The target was a VOC domain-containing protein, or possibly one domain of it, with this sequence: MSNCLHLAIPAGDLNLAKNFYCDVLGCKAGNREEGRWVDIDFWGNELTLHQSEEHLPTVRHDVDMGTVVVPHFGIHLPEREFQALKERIETAGIVYLDKPYRRFVGSVYEQETFFIEDPNGNVLEIKTMVNPKALFKVD

The starting design was an 84-residue minibinder: GLVLADRLLKRLGLDKNSDPVEIFYKLYDSPKDMEILKKYIKSDPEYKKYQDKVLDVQVLNLFKGMSNKEVRELLEKAMKFAQQ

The two are predicted to dock like this:
């Protein structure tokens, strides 16, 4: 196993959070401590959901195409997996925080992205790039 | 009227002006009432995009997109459906 990202979030009610990450997003659950936390295999990254009364405070920051909520986390998916996930989210009736939009059309950085919230207001960004090898390219 | 919906809200410790998300969490803690709602949602053509199983998170997201009146109207329909 190479390195993978680890993130822990205040997930609110764990059963409701598991509905979102496992049943809607299709992730698999791992180890857990009942009533306290559960690990989620988040596309090969370790996402730990903590039962909490709290939520992360968020703000909207200006960017060139409007605003984005911070903090957020997410996943960069290949086009086919991105479209399949988008269909799962829409079929499940999840309301977009920010509807899918495309950026940098016609460039090597062309991408599509959308934002959703989990049940405790944590913000996820799901994106795909036309050319994944451009991810860390500098121009 | 929304007699059945407003009786349910009162039984849950709420009133007719309660916020939709607050209503969701009270239903979430009342599995019998949540099941009644889910059975109705599953039967209504407007909500038929839900599969054979209606998830709690789907109900939460549905309520987030509704006004208090829309939620109470949905609850009235669900309670009437349960009487059939």
């Amino acid at each position: 196993m190479s390195n993978c990202l680890h993130l822990a979030i205040p997930a609110g009610d764990l059963n409701l959070a598991k509905n979102f990450y496992c049943d809607v997003l299709g992730c698999k659950a791992g180890n857990r401590e009942e009533g306290r936390w559960v690990d989620i295999d988040f596309w090969g990254n370790e996402l730990t959901l903590h039962q909490s009364e709290e939520h992360l405070p968020t703000v909207r920051h200006d960017v060139d195409m409007g605003t984005v909520v911070v903090p957020h986390f997410g996943i960069h998916l290949p086009e086919r997996e991105f479209q399949a996930l988008k269909e799962r989210i829409e079929t499940a009736g999840i309301v977009y925080l920010d509807k899918p939009y495309r950026r940098f059309v016609g460039s090597v950085y062309e991408q599509e992205t959308f934002f959703i919230e989990d049940p405790n207001g944590n913000v996820l960004e799901i994106k795909t790039m036309v050319n994944p090898k451009a991810l860390f390219k500098v121009d | 009227g929304l007699v059945l919906a407003d009786r349910l809200l009162k039984r849950l410790g709420l009133d007719k002006n309660s916020d939709p998300v607050e209503i969701f969490y009270k239903l979430y803690d009342s599995p019998k009432d949540m099941e009644i709602l889910k059975k109705y949602i599953k039967s209504d053509p407007e909500y038929k995009k839900y599969q054979d199983k209606v998830l709690d998170v789907q109900v939460l997201n549905l309520f987030k997109g509704m006004s208090n009146k829309e939620v109470r109207e949905l609850l009235e329909k669900a309670m009437k459906f349960a009487q059939q």

The site combined a helical surface of the target, including Leu16, Asn19, Phe20, Asp23, Val24 and Ala92, with loop residues Asp13, Ile94, Val95 and Pro119 and strand residues Glu117 and Asp118. From the binder's second helix, Phe24, Tyr25 and Tyr28 gathered around Leu16, and Tyr28 hydrogen-bonded to Asp13. The binder's Leu55, in a loop, rested on Asp23. Along its fourth helix, Val57 met Asn19 and Phe20, Gln58 hydrogen-bonded to the Ala92 backbone, Leu60 met Pro119, and Asn61 met Ile94.

Every structure and binding outcome described here came from computational prediction, and none was measured. Each design was made from, and compared with, the best one so far, called the parent sequence.

The first design changed the binder's tyrosine 25 to phenylalanine, which was predicted to destabilize the complex. Tyr25 had lain against the target's Leu16, and phenylalanine offered the same ring without the hydroxyl. The variant could not be placed reliably, so any role for that hydroxyl was only an inference.

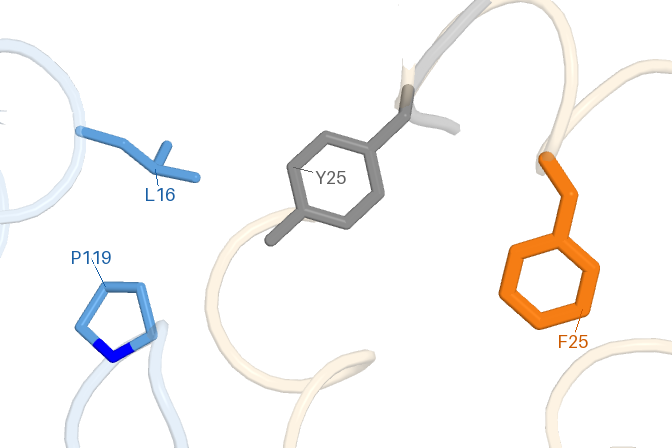
Tyrosine 25 to phenylalanine, laid onto the parent's pose near Leu16 and Pro119, with the old side chain gray, the new one orange and target residues blue. Here and below, any dashes link polar atoms that lie close in one sampled model; the discussion ignores those that don't recur across predictions.

Changing lysine 53 to asparagine, in a binder loop, was predicted to stabilize the complex. The lysine had made no lasting contact, whereas Asn53 formed a backbone hydrogen bond to the target's Asn19. The binder's Val54 also settled against Asp23 and Val24, and its Tyr25 bonded to the Pro119 backbone, so the loop may simply have seated better. Asn53 was carried forward.

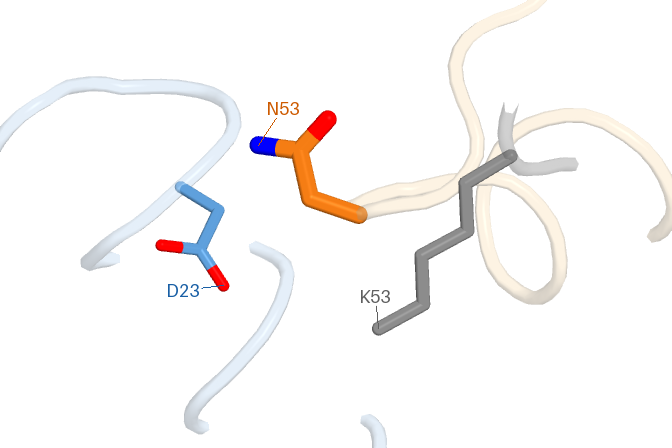
Lysine 53 to asparagine near the target's Asp23, with the old binder laid onto the new pose.

Next door, valine 54 to glutamine gave a complex predicted to be less stable. Gln54 still touched the target's Asp23 and Val24 and even added a hydrogen bond to the Asp23 backbone. The contacts did not explain the loss, although a flexible amide pays to give up water and motion, and a new bond may not repay that.

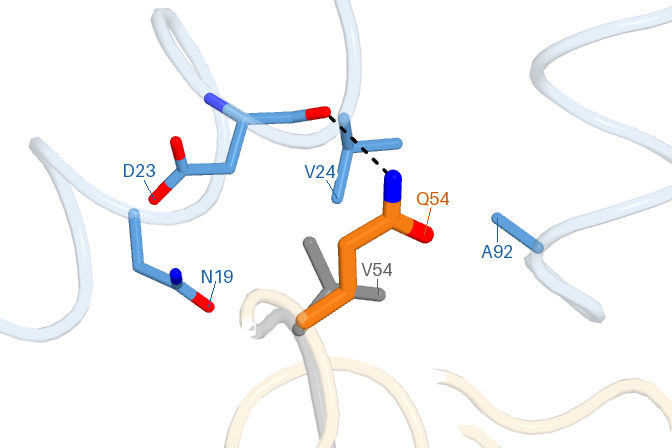
Valine 54 to glutamine, with the target's Asn19, Asp23, Val24 and Ala92.

One design combined tyrosine 25 to valine, tyrosine 28 to histidine and valine 54 to leucine, and the predicted destabilization was large. No dependable pose emerged. Both tyrosines had covered the target's Leu16 while bonding to Pro119 and Asp13, respectively, so shrinking them was a plausible cause, but the three edits could not be separated.

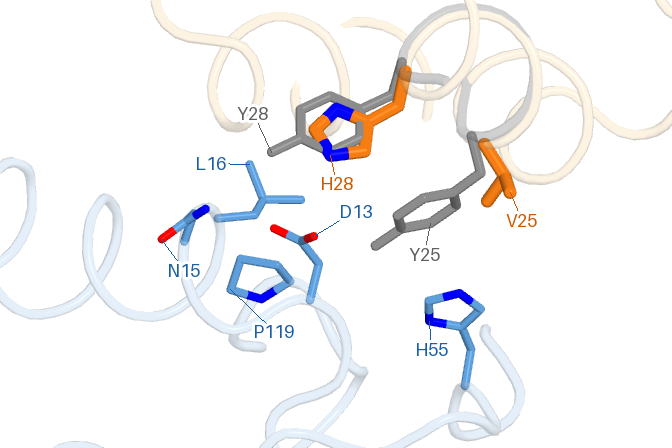
Tyrosine 28 to histidine and tyrosine 25 to valine, laid onto the parent's pose near the target's Asp13, Leu16 and Pro119.

Tyrosine 25 to threonine was predicted to destabilize the complex. The tyrosine had reached both Leu16 and the Pro119 backbone of the target, while Thr25 held on to neither. Together with the phenylalanine result, this suggested that the position needed a long ring and a polar tip in one side chain.

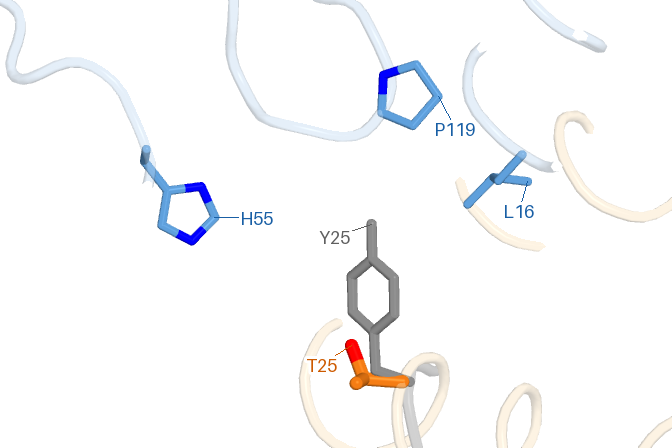
Tyrosine 25 to threonine, with the target's Leu16, His55 and Pro119.

Pairing tyrosine 28 to phenylalanine with valine 54 to isoleucine was predicted to destabilize the complex greatly, and the binder's placement became uncertain. Phenylalanine lacked the hydroxyl that could bond to the target's Asp13, while isoleucine added bulk where valine had met Asp23 and Val24. Either could have contributed.

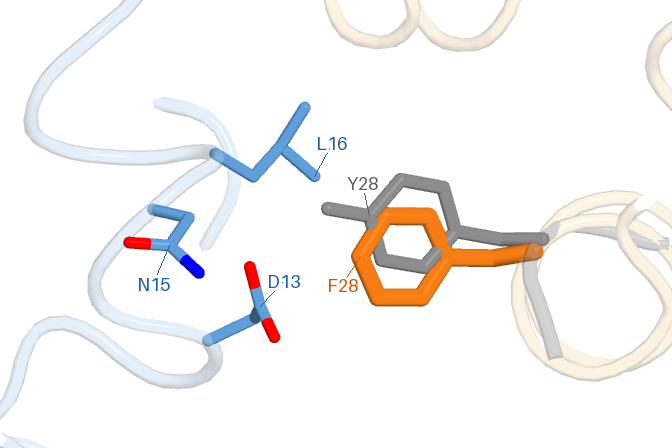
Tyrosine 28 to phenylalanine, laid onto the parent's pose beside the target's Asp13, Asn15 and Leu16.

In the fourth helix, asparagine 61 to tyrosine was predicted to stabilize the complex. Asn61 had touched only the target's Ile94. Tyr61 lay against both Phe20 and Ile94 and hydrogen-bonded to the backbone of Glu117 and Asp118, apparently suiting a nonpolar patch with a polar edge. The gain came even though the binder's Asn53 and Val54 lost their contacts. Tyr61 joined the parent sequence.

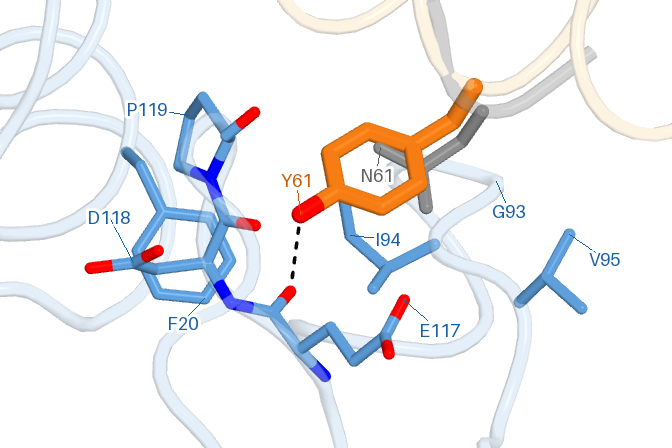
Asparagine 61 to tyrosine, with target residues including Phe20, Ile94, Glu117 and Asp118.

With valine 3 to glutamate, valine 21 to serine and valine 54 to isoleucine together, the complex was predicted to become more stable. None of these positions touched the target steadily before or after, so the contacts offered no explanation. An effect on the binder's own fold was possible, but no single edit could be credited. All three were kept.

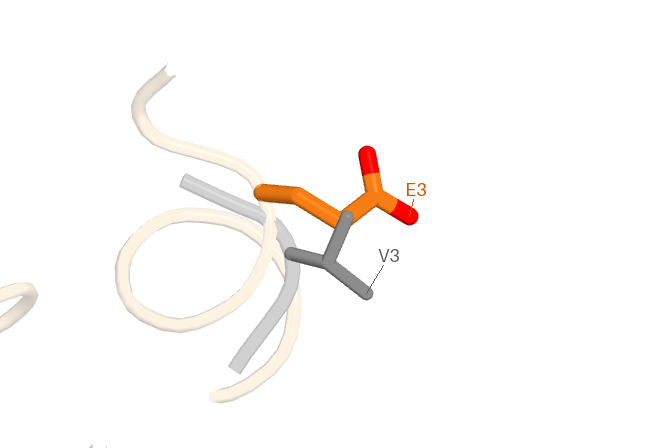
Valine 3 to glutamate, with no target residue close enough to be drawn.

Aspartate 56 to glutamate was predicted to destabilize the complex. Both residues only grazed the target's Leu16, and both carried the same charge. The contacts left the result unexplained, though aspartate's shorter side chain may have better suited the start of the binder's fourth helix.

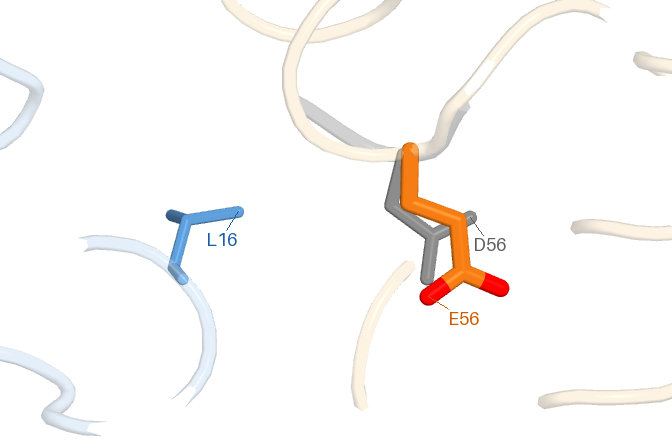
Aspartate 56 to glutamate beside the target's Leu16.

A design with tyrosine 50 to histidine and valine 57 to tyrosine was predicted to be far less stable in complex, and it yielded no trustworthy pose. Tyr50 had only brushed the target's Ala92 and Gly93, whereas Val57 had sat against Leu16 and Phe20. A large ring may have crowded that central spot, although neither edit was tested alone.

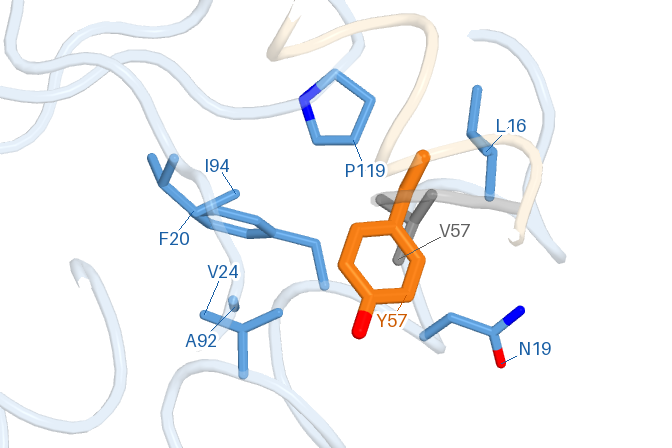
Valine 57 to tyrosine, laid out with target residues including Leu16, Asn19 and Phe20.

Tyrosine 28 to histidine with leucine 60 to glycine brought a large predicted destabilization. The binder shifted, and His28 lay on the target's Val95, whereas the tyrosine had held Asp13 and Leu16. Glycine left no side chain to cover Pro119 and may also have loosened the helix. The binder's Tyr25 lost Leu16 and its Tyr61 lost the Asp118 bond, so the disruption spread beyond the edits.

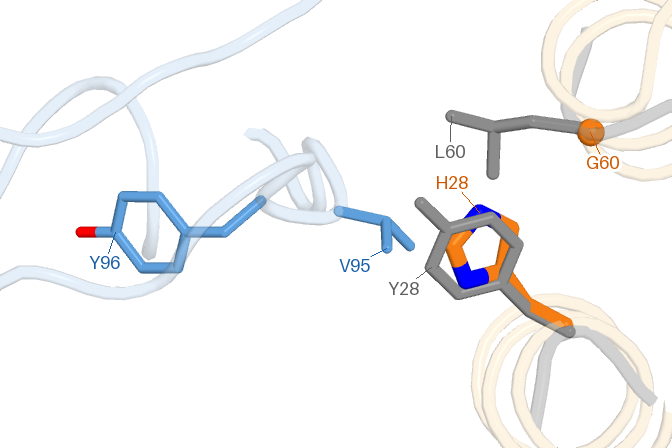
Tyrosine 28 to histidine and leucine 60 to glycine near the target's Val95 and Tyr96, with the old binder laid onto the new pose.

Glutamine 58 to isoleucine and tyrosine 61 to glutamine were together predicted to destabilize the complex severely. Ile58 touched the target's Ala92, but its side chain could not replace the hydrogen bond. Gln61 kept Ile94 and bonded to the Val95 backbone, giving up Phe20, Glu117 and Asp118. The pose moved, and the binder's Tyr28 lost its Asp13 bond and Val57 left Leu16. New contacts from the binder's Tyr50 and Asn53 apparently did not compensate.

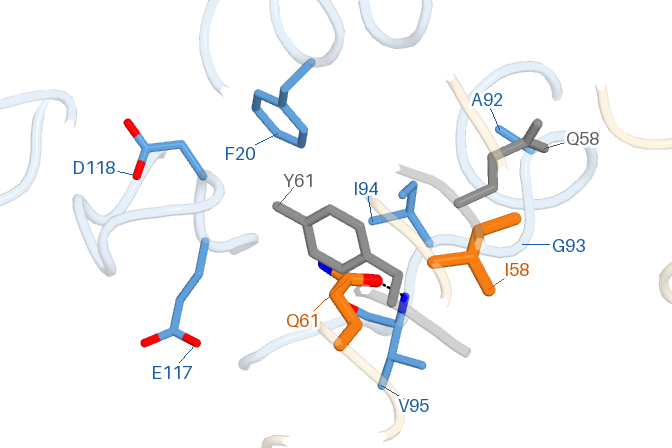
Tyrosine 61 to glutamine and glutamine 58 to isoleucine, with target residues including Phe20, Ala92, Ile94 and Val95.

The combination of leucine 55 to serine and phenylalanine 81 to glutamine was also predicted to destabilize the complex greatly. Serine lost leucine's faint touch on the target's Asp23, position 81 made no steady contact in either form, and the binder's Tyr25 regained its Pro119 bond. Such small differences hardly explained the result; removing two hydrophobic side chains may have weakened the binder's own packing.

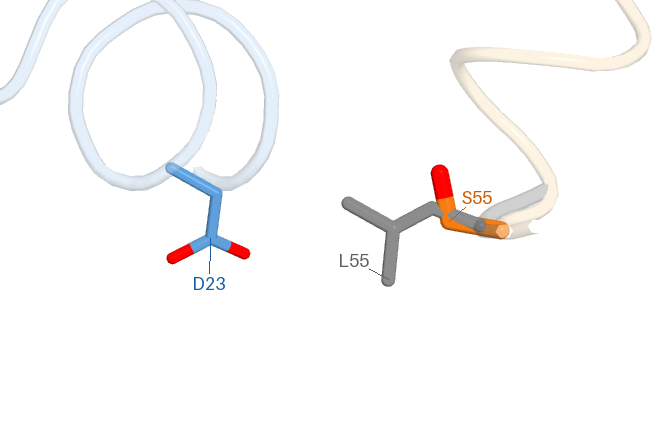
Leucine 55 to serine beside the target's Asp23.

When tyrosine 25 to glutamine accompanied leucine 55 to isoleucine, the complex was predicted to lose stability. Ile55 pressed more firmly on the target's Asp23, but Gln25 let go of Leu16. That fitted the earlier losses at position 25, though the isoleucine's own effect remained unknown.

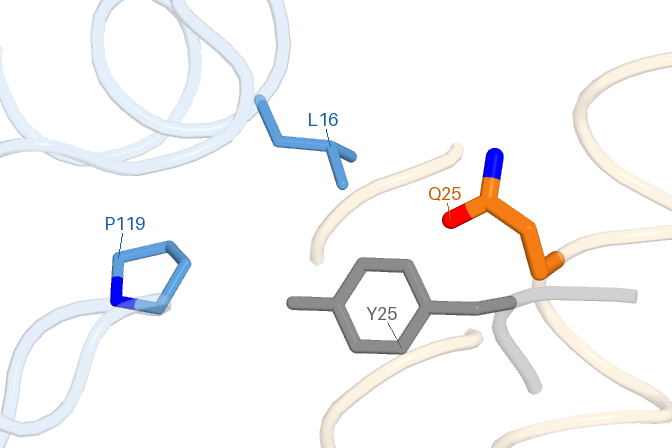
Tyrosine 25 to glutamine, with the target's Leu16 and Pro119.

Leucine 55 to methionine with glycine 65 to serine was predicted to stabilize the complex. Met55 rested on the target's Asp23, which leucine had only skimmed, and Ser65 made a light new contact with Val95, while the binder's Val57 lost Leu16. Methionine's flexible reach could have helped, as could replacing a glycine in a helix. Both edits entered the parent sequence.

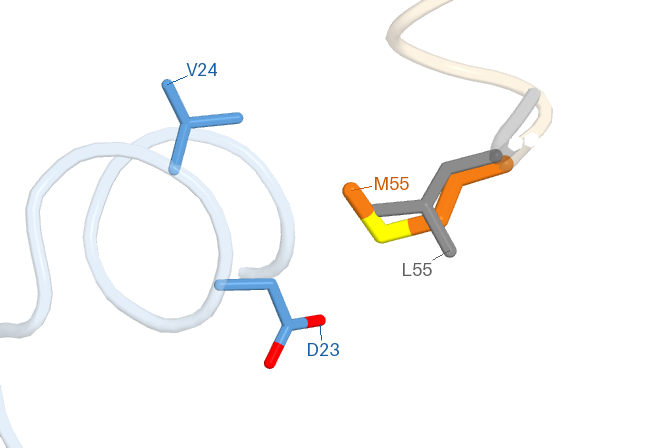
Leucine 55 to methionine, with the target's Asp23 and Val24.

Leucine 4 to lysine, aspartate 56 to glutamate and asparagine 68 to lysine together produced a large predicted destabilization, with no reliable pose. Positions 4 and 68 had made no steady contact, and Asp56 had barely reached the target's Leu16. Glu56 had already fared poorly alone, and the added lysines may have disturbed the binder itself, but the contacts could not say.

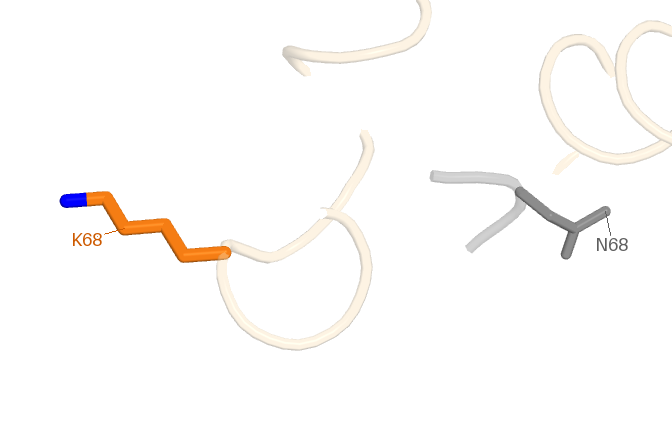
Asparagine 68 to lysine, laid onto the parent's pose, with no target residue close enough to be drawn.

Tyrosine 25 to phenylalanine with aspartate 56 to glutamate was predicted to destabilize the complex, as each had separately. This time Phe25 stayed on the target's Leu16, which Glu56 still grazed. The binder's Val57 regained Leu16 and its Lys64 formed a salt bridge with Glu117, but Tyr61 lost its Asp118 bond. Keeping a ring on Leu16 and gaining a charge pair were apparently not enough.

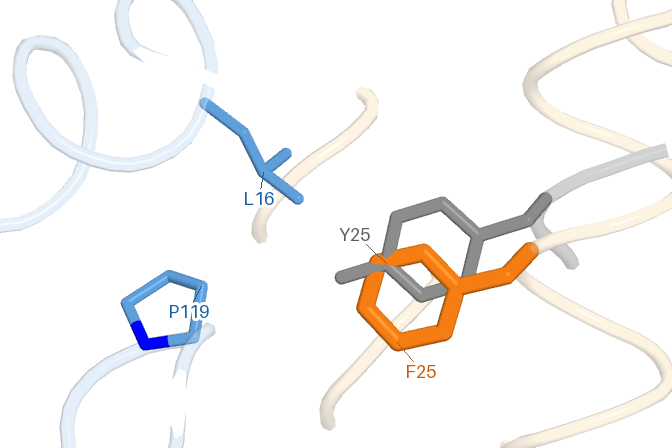
Tyrosine 25 to phenylalanine, with the target's Leu16 and Pro119.

Tyrosine 28 to lysine with aspartate 56 to glutamate was predicted to destabilize the complex sharply. Lys28 made a salt bridge with the target's Asp13 but gave up the tyrosine's packing on Asp13 and Leu16, while position 56 kept its marginal contact. Charge seemed a poor substitute for the ring, although Glu56 probably shared the responsibility.

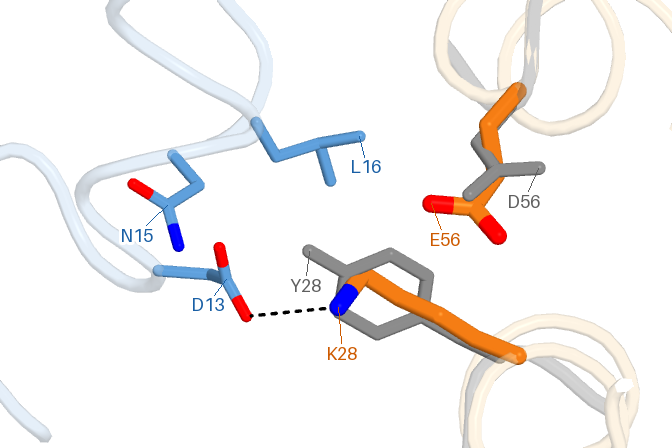
Tyrosine 28 to lysine and aspartate 56 to glutamate, with the target's Asp13, Asn15 and Leu16.

The best design overall carried Glu3, Ser21, Asn53, Ile54, Met55, Tyr61 and Ser65. It was predicted to form a far more stable complex than the starting design, with a confidently modelled interface, and its sequence was: GLELADRLLKRLGLDKNSDPSEIFYKLYDSPKDMEILKKYIKSDPEYKKYQDNIMDVQVLYLFKSMSNKEVRELLEKAMKFAQQ

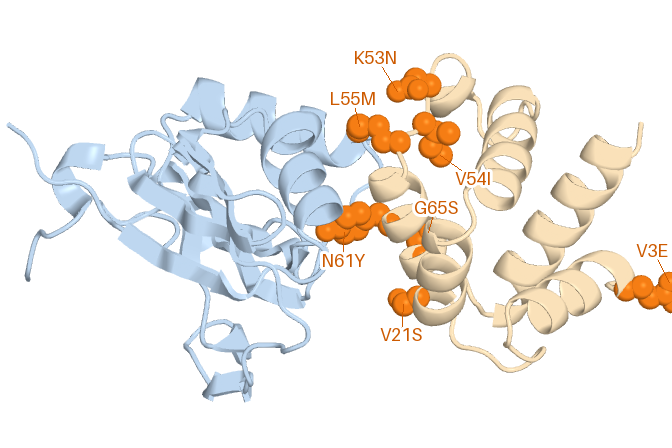
The whole final complex, with the target pale blue, the binder pale orange and side chains that differ from the start as orange spheres.

For this target, the predictions favored aromatic cover of Leu16 by the binder's Phe24, Tyr25 and Tyr28, with Tyr28 also hydrogen-bonding to Asp13. Every design that replaced either tyrosine fared worse, although position 28 was never changed alone. At binder position 61 they favored a tyrosine, able to lie on Phe20 and Ile94 while bonding to the backbone of Glu117 and Asp118.

Around those anchors, the favored binder kept a compact Val57 on Asn19 and Phe20, a hydrogen-bonding Gln58 at Ala92, a nonpolar Leu60 on Pro119 and a flexible Met55 on Asp23, all supported only by combined edits. Single edits favored asparagine over lysine at 53 and aspartate over glutamate at 56. The predictions argued against glutamine at 54 and, less directly, against bulk at 57, glycine at 60, stripping hydrophobic side chains from 55 and 81, and trading a well-placed tyrosine ring for an isolated hydrogen bond or salt bridge.